# Designing a minibinder for the S4 domain of tyrosine--tRNA ligase

The target is the S4 RNA-binding domain of tyrosine--tRNA ligase from *Desulfosudis oleivorans*.

Target sequence: IPAFVLFHTVGLADSKGQARRLIQQGGGYVNDRRIESDEYRVSAEDLDDAKIVLRAGKKRYHTIVVRKG

Starting binder: SEKKLKKALKKFSKKVQKEIEKLIEKLIRLLKKKEGEDEGLIQLIISLLIIAAERGDPELVLETLRDLIEDYEKAQ

All structures and outcomes here are computed predictions; none is a laboratory measurement.

## Helix 3 and its neighbours

Round 1. Claim: the binder variant S47V/L48D/R55F beats the starting design. Agree or disagree?

Result: Disagree; it is predicted to bind far worse. Originally, binder S47 and R55 hydrogen-bond to the backbone of target V65 and T9, respectively, while binder L48 rests against target L6 and T9. The variant cannot be placed reliably, so its contacts are unknown. Burying aspartate's charge and removing both hydrogen-bonding side chains are plausible costs.

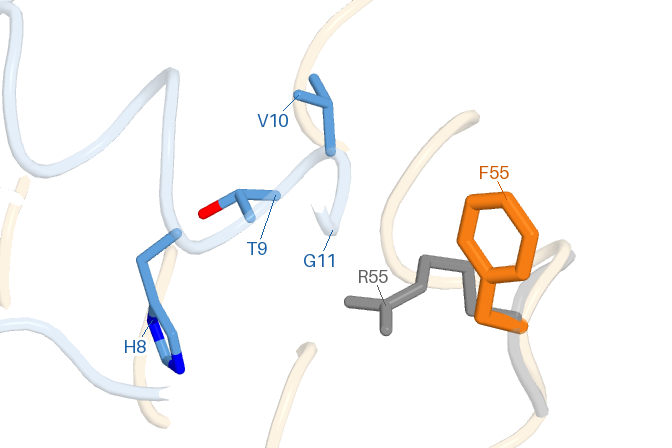
R55F laid onto the earlier pose, with the old side chain gray, the new one orange and target H8, T9, V10 and G11 blue. Each close-up shows one of several predicted models, with close polar atoms joined by dashes; only those that persist from model to model count as bonds in the text.

Round 2. Does binding survive K11I/I51V/A75Q intact?

Result: Yes, and predicted binding improves, making this the running best. Binder V51 keeps isoleucine's contact with target V10 but loses target H62 and I64. Binder Q75 newly reaches target R41, while position 11 makes no lasting contact either way. No single swap can take the credit.

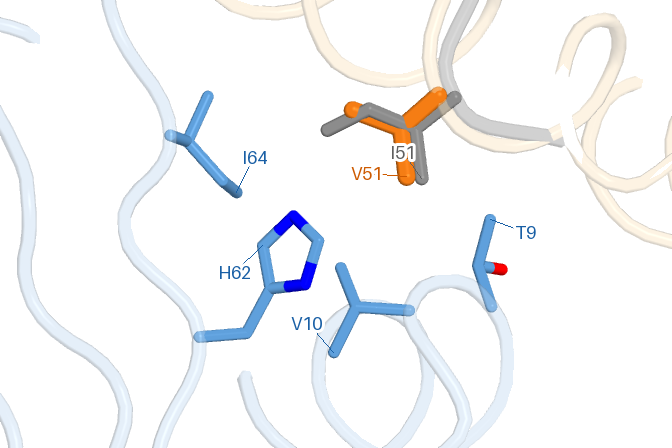
I51V beside target T9, V10, H62 and I64.

Round 3. Is S47N/E63R/D67P favourable or unfavourable for binding?

Result: Strongly unfavourable in the prediction. Binder N47 loses the hydrogen bond to target V65, both salt bridges to target K16 vanish, and binder R63 lies against target H8 instead. Binder R55 also lets go of target T9 and V10. Removing acids beside a lysine probably hurts, and proline may distort helix 4.

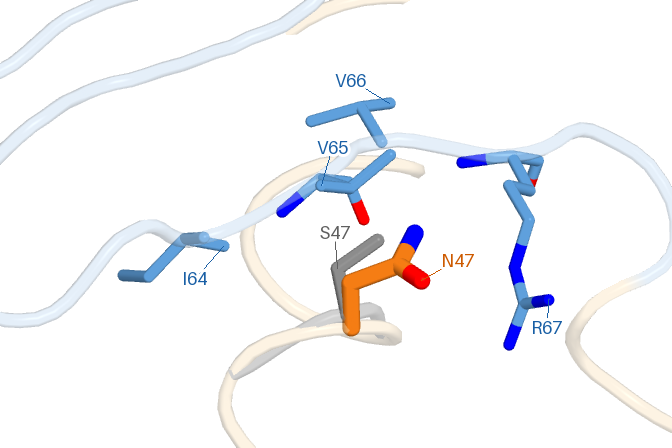
S47N beside target I64, V65, V66 and R67.

Round 4. Claim: L41V/L48F/E63D binds better than the running best. Agree or disagree?

Result: Disagree; modelled binding is far worse. Binder V41 still meets target I1, and binder D63 still pairs with target K16. Binder F48 keeps target L6 and trades T9 for V10, L54 and I64, while binder R55 loses its hold. The bulky ring may unsettle the fit, though it is not tested alone.

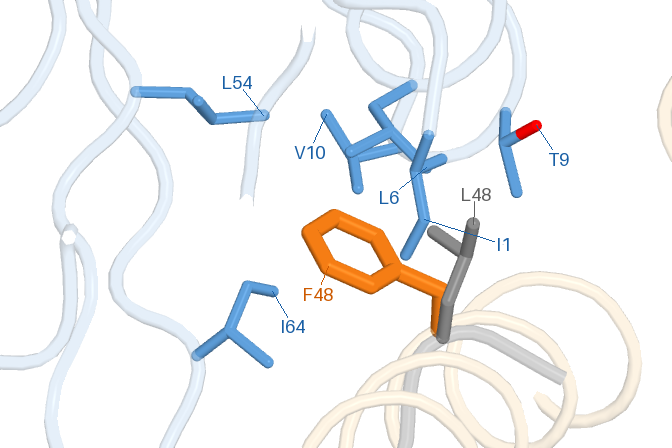
L48F among target I1, L6, T9, V10, L54 and I64.

## Around the target's C-terminal end and binder helix 2

Round 5. Does binding survive Q43N intact?

Result: Yes, predicted binding is about equal, and the swap is not kept. Both amide side chains only graze target V66 through G69, so shortening this one changes little here.

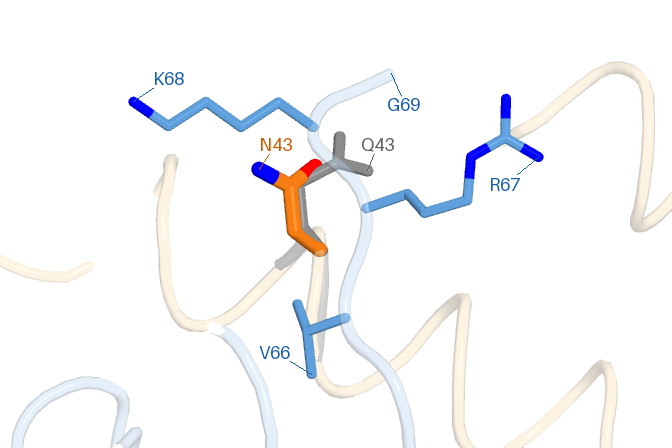
Q43N near target V66, R67, K68 and G69.

Round 6. Is D38I/S47F favourable or unfavourable?

Result: Unfavourable, by a large computed margin. Binder I38 loses aspartate's faint contact with target A44. Binder F47 lies against target V66 and R67 but cannot make serine's hydrogen bond, and binder Y72 loses its bond to the backbone of target I1. A large ring at this close approach may shift the binder.

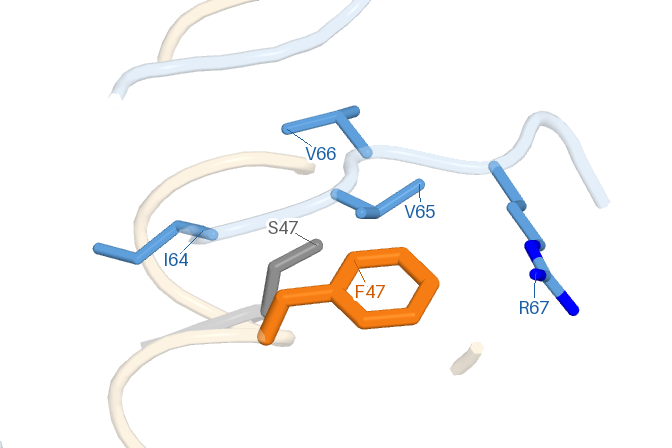
S47F beside target I64, V65, V66 and R67.

Round 7. Claim: E35M binds better than the running best. Agree or disagree?

Result: Agree, it is predicted to bind better and is carried forward. Neither glutamate nor methionine at this helix 2 position steadily touches the target, so contacts do not explain the gain.

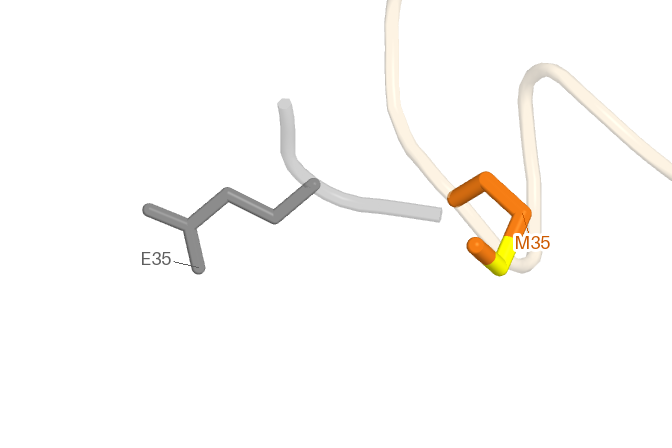
E35M, with the old binder laid onto the new pose and no target residue close enough to draw.

Round 8. Does binding survive K34V/Q43N intact?

Result: Yes, and modelled binding improves; both swaps join the running best. Binder position 34 stays off the target, but N43 now nestles against target R67 and K68 and hydrogen-bonds to the backbone of target G69. Q43N alone looks neutral in round 5, so the gain may come from V34, or from N43 in its new setting with V34 and M35.

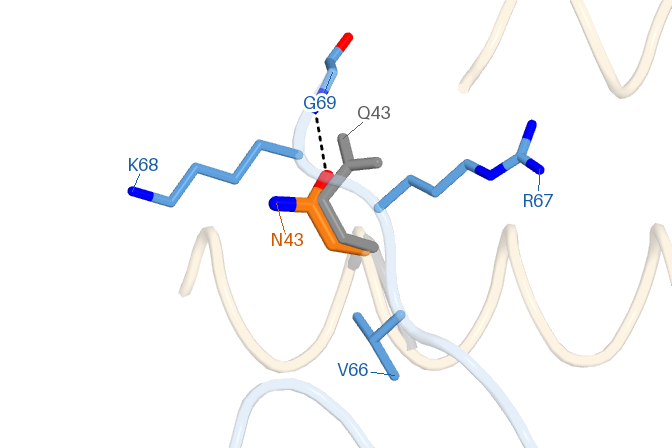
Q43N alongside target V66 through G69.

## Helix 4 and the rim of the interface

Round 9. Is K4E/D71H favourable or unfavourable?

Result: Unfavourable for predicted binding. K4E removes a positive charge near target R67, but the glutamate hardly reaches that arginine. Binder H71 retains contact with target P2 but loses aspartate's salt bridge to target R41. That loss may outweigh any relief from repulsion.

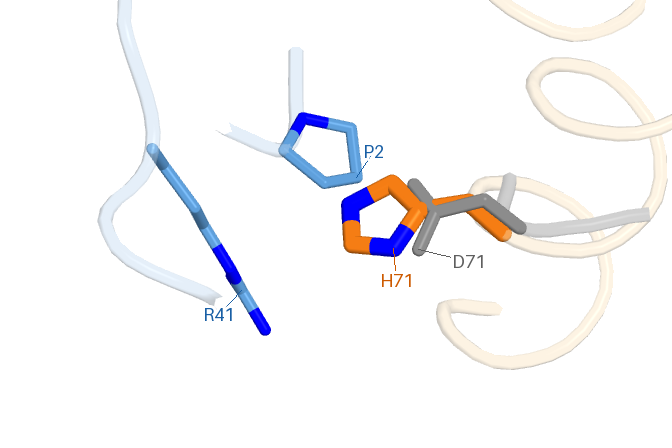
D71H beside target P2 and R41.

Round 10. Claim: S47A/D67E binds better than the running best. Agree or disagree?

Result: Disagree; it is predicted to be about equal and is not kept. Binder A47 still touches target V66 but loses the bond to target V65. Binder E67 preserves the salt bridge to target K16 and adds contact with target F4. Small size may matter more than the hydrogen bond at position 47, unless E67 masks a loss.

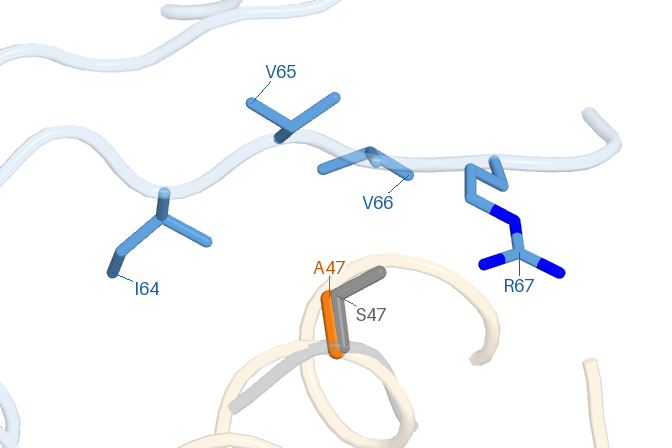
S47A beside target I64, V65, V66 and R67.

Round 11. Does binding survive E2M intact?

Result: Yes, computed binding holds about level, and the running best stands. Binder E2 has no lasting target contact, and methionine only brushes target G69, probably too lightly to matter.

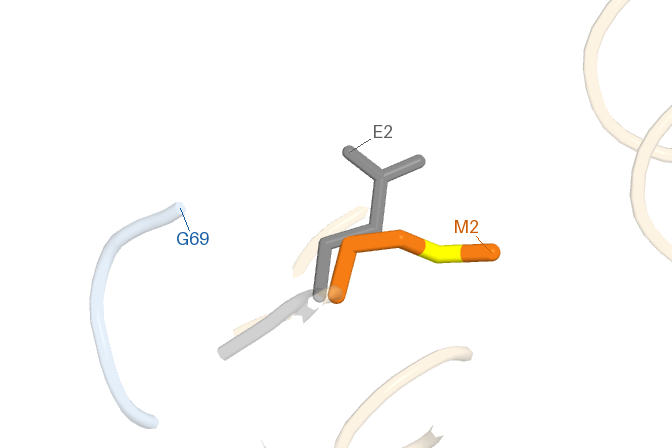
E2M near target G69.

## The patch around target I1 and its surroundings

Round 12. Is S1M/L41A/Y72A favourable or unfavourable?

Result: Highly unfavourable, as modelled. Binder M1 settles against target R67, but binder A41 no longer reaches target I1. Y72A removes hydrogen bonds to target R41 and the backbone of target I1. Stripping both packing and polar support from this patch is the likely cost.

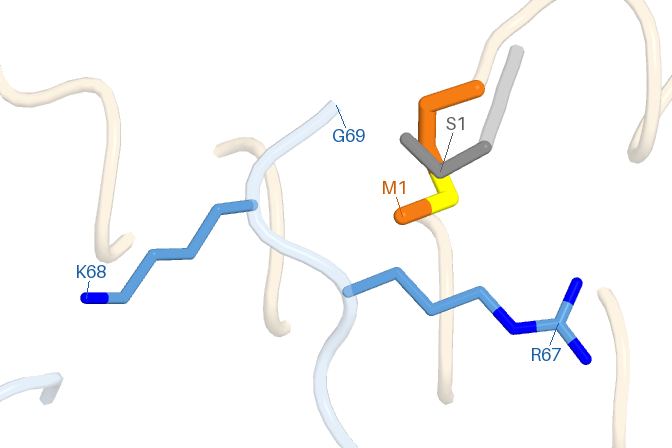
S1M near target R67, K68 and G69.

Round 13. Claim: L41M binds better than the running best. Agree or disagree?

Result: Disagree; it is expected to bind worse. Methionine leaves target I1 for target S43 and A44. Binder L48 picks up contact with that isoleucine, but binder Y72 loses its hydrogen bond to it. Branched leucine seems to fit here better than a flexible, unbranched chain.

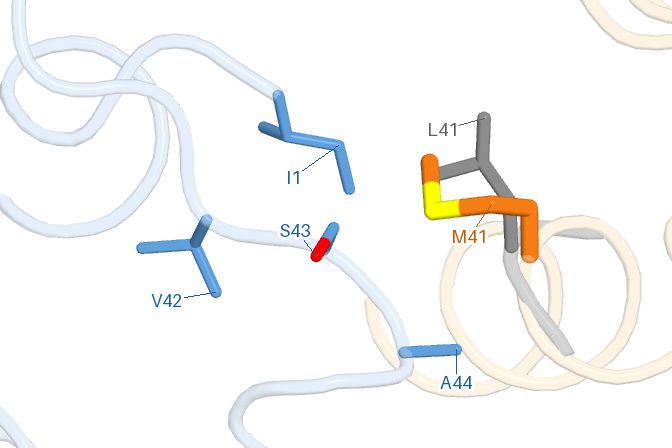
L41M among target I1, V42, S43 and A44.

Round 14. Does binding survive L44A intact?

Result: No, predicted binding weakens. From helix 3, binder L44 spans target I1, S43, I52 and V66, whereas alanine reaches only V66. A methyl group probably leaves this largely hydrophobic site underfilled.

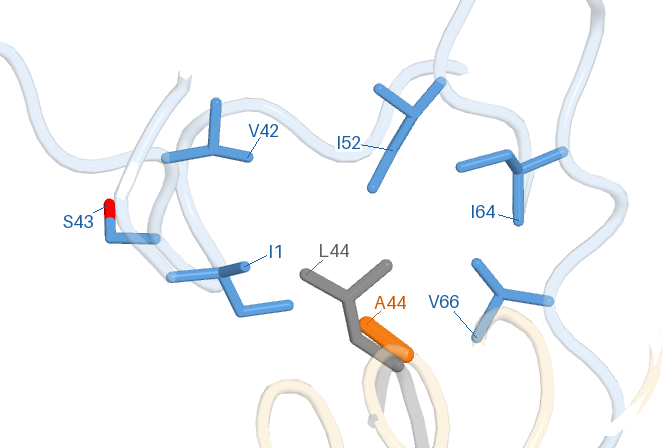
L44A among target I1, V42, S43, I52, I64 and V66.

Round 15. Is E2T/D38V/L44V favourable or unfavourable?

Result: Unfavourable in the prediction. Binder T2 and V38 make no stable target contact. Binder V44 keeps target I1, I52 and V66 and trades target S43 for L47. Valine is shorter and less suited to helices than leucine, which may explain the drop, although the other swaps could contribute.

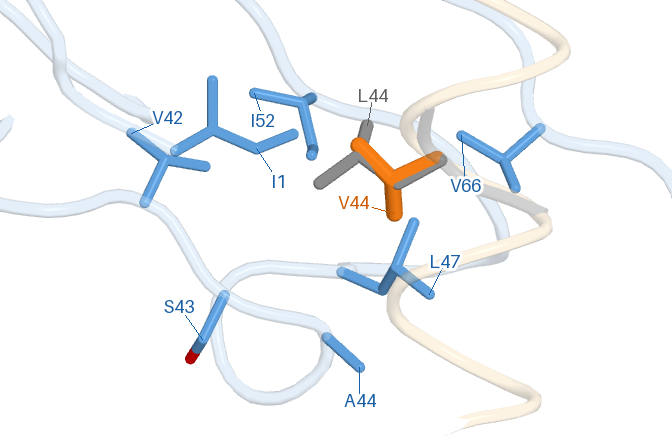
L44V among target I1, S43, L47, I52 and V66.

## Across helices 3 and 4

Round 16. Claim: I50L binds better than the running best. Agree or disagree?

Result: Disagree; modelled binding is about equal, so the binder keeps I50. Although it sits on helix 3, this position does not consistently engage the target with either side chain.

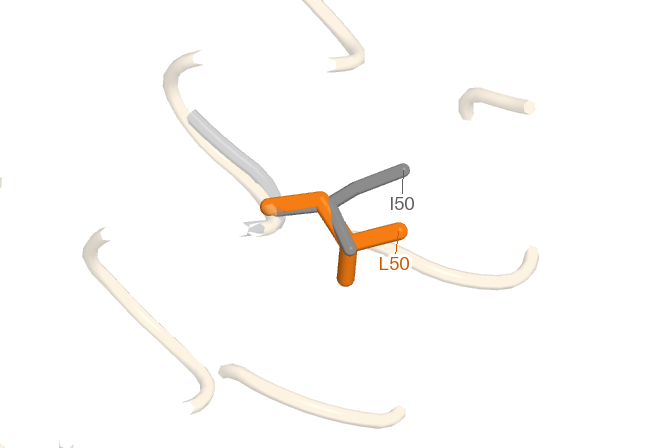
I50L, with no target residue close enough to draw.

Round 17. Does binding survive K4E/D71H/K74A intact?

Result: No, computed binding weakens. Binder position 74 is out of contact before and after, and binder E4 only skims target R67. Binder H71 touches target P2 and R41, but the salt bridge is gone, as in round 9. Mostly uncharged histidine appears a poor substitute for aspartate, though D71H is never separated from K4E.

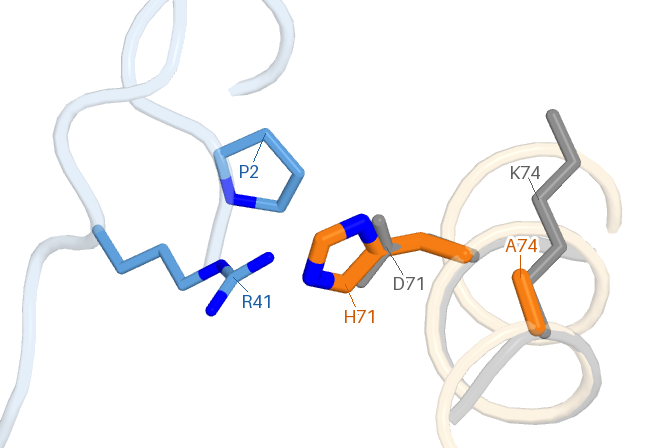
D71H and K74A with target P2 and R41.

Round 18. Is L44P/L68K favourable or unfavourable?

Result: Very unfavourable for predicted binding. Beforehand, binder L44 fills the site between target I1, I52 and V66, while binder L68 grazes target I1, P2 and V5. The variant has no dependable modelled position. Proline may disrupt helix 3, and lysine would bring charge to a nonpolar surface.

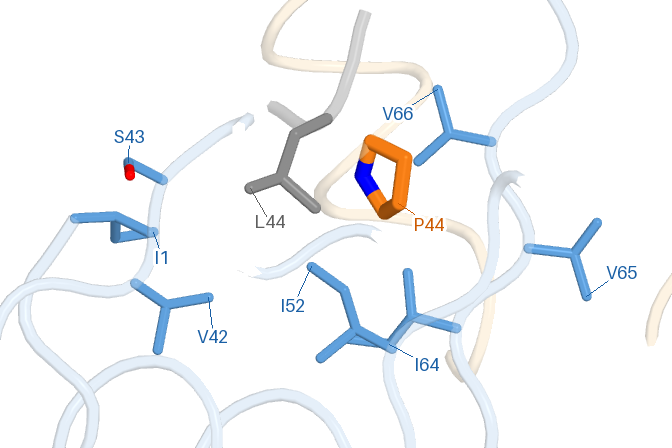
L44P with target I1, S43, I52 and V66 among the surrounding residues.

## What this target wants from a binder

The overall best carries K11I/K34V/E35M/Q43N/I51V/A75Q. It is predicted to bind far better than the starting design, with a confidently modelled interface.

Final binder: SEKKLKKALKIFSKKVQKEIEKLIEKLIRLLKKVMGEDEGLINLIISLLIVAAERGDPELVLETLRDLIEDYEKQQ

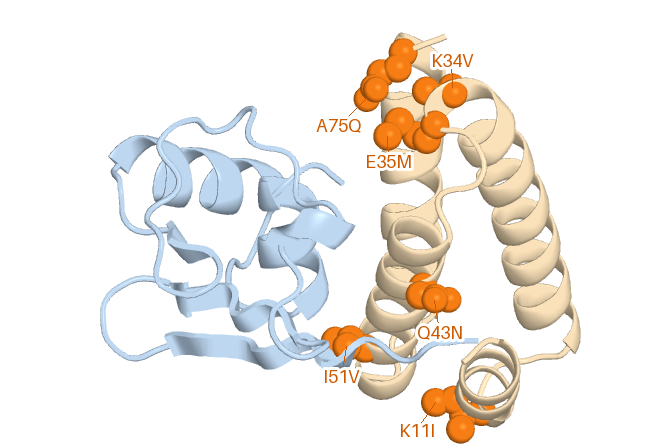
The final complex, with the target pale blue, the binder pale orange and side chains that differ from the start as orange spheres.

The predictions favour a hydrophobic face on binder helix 3. Single swaps support leucine at 41, against target I1, and at 44, against target I1, I52 and V66. Combined swaps suggest a small residue at 47, leucine at 48, and room for valine at 51. At either end, binder N43 and R55 offer hydrogen bonds to the target's backbone.

On helix 4, the predictions favour acids at binder positions 63 and 67 facing target K16, aspartate at 71 facing target R41, and a hydrogen-bonding tyrosine at 72, all inferred from combined swaps. Positions outside the interface can matter too, as E35M shows.

Designs fare worse in the predictions when they shrink the anchoring leucines, put aromatic bulk at 47 or 48, place charge against the hydrophobic patch, give up salt bridges or introduce proline into a contacting helix.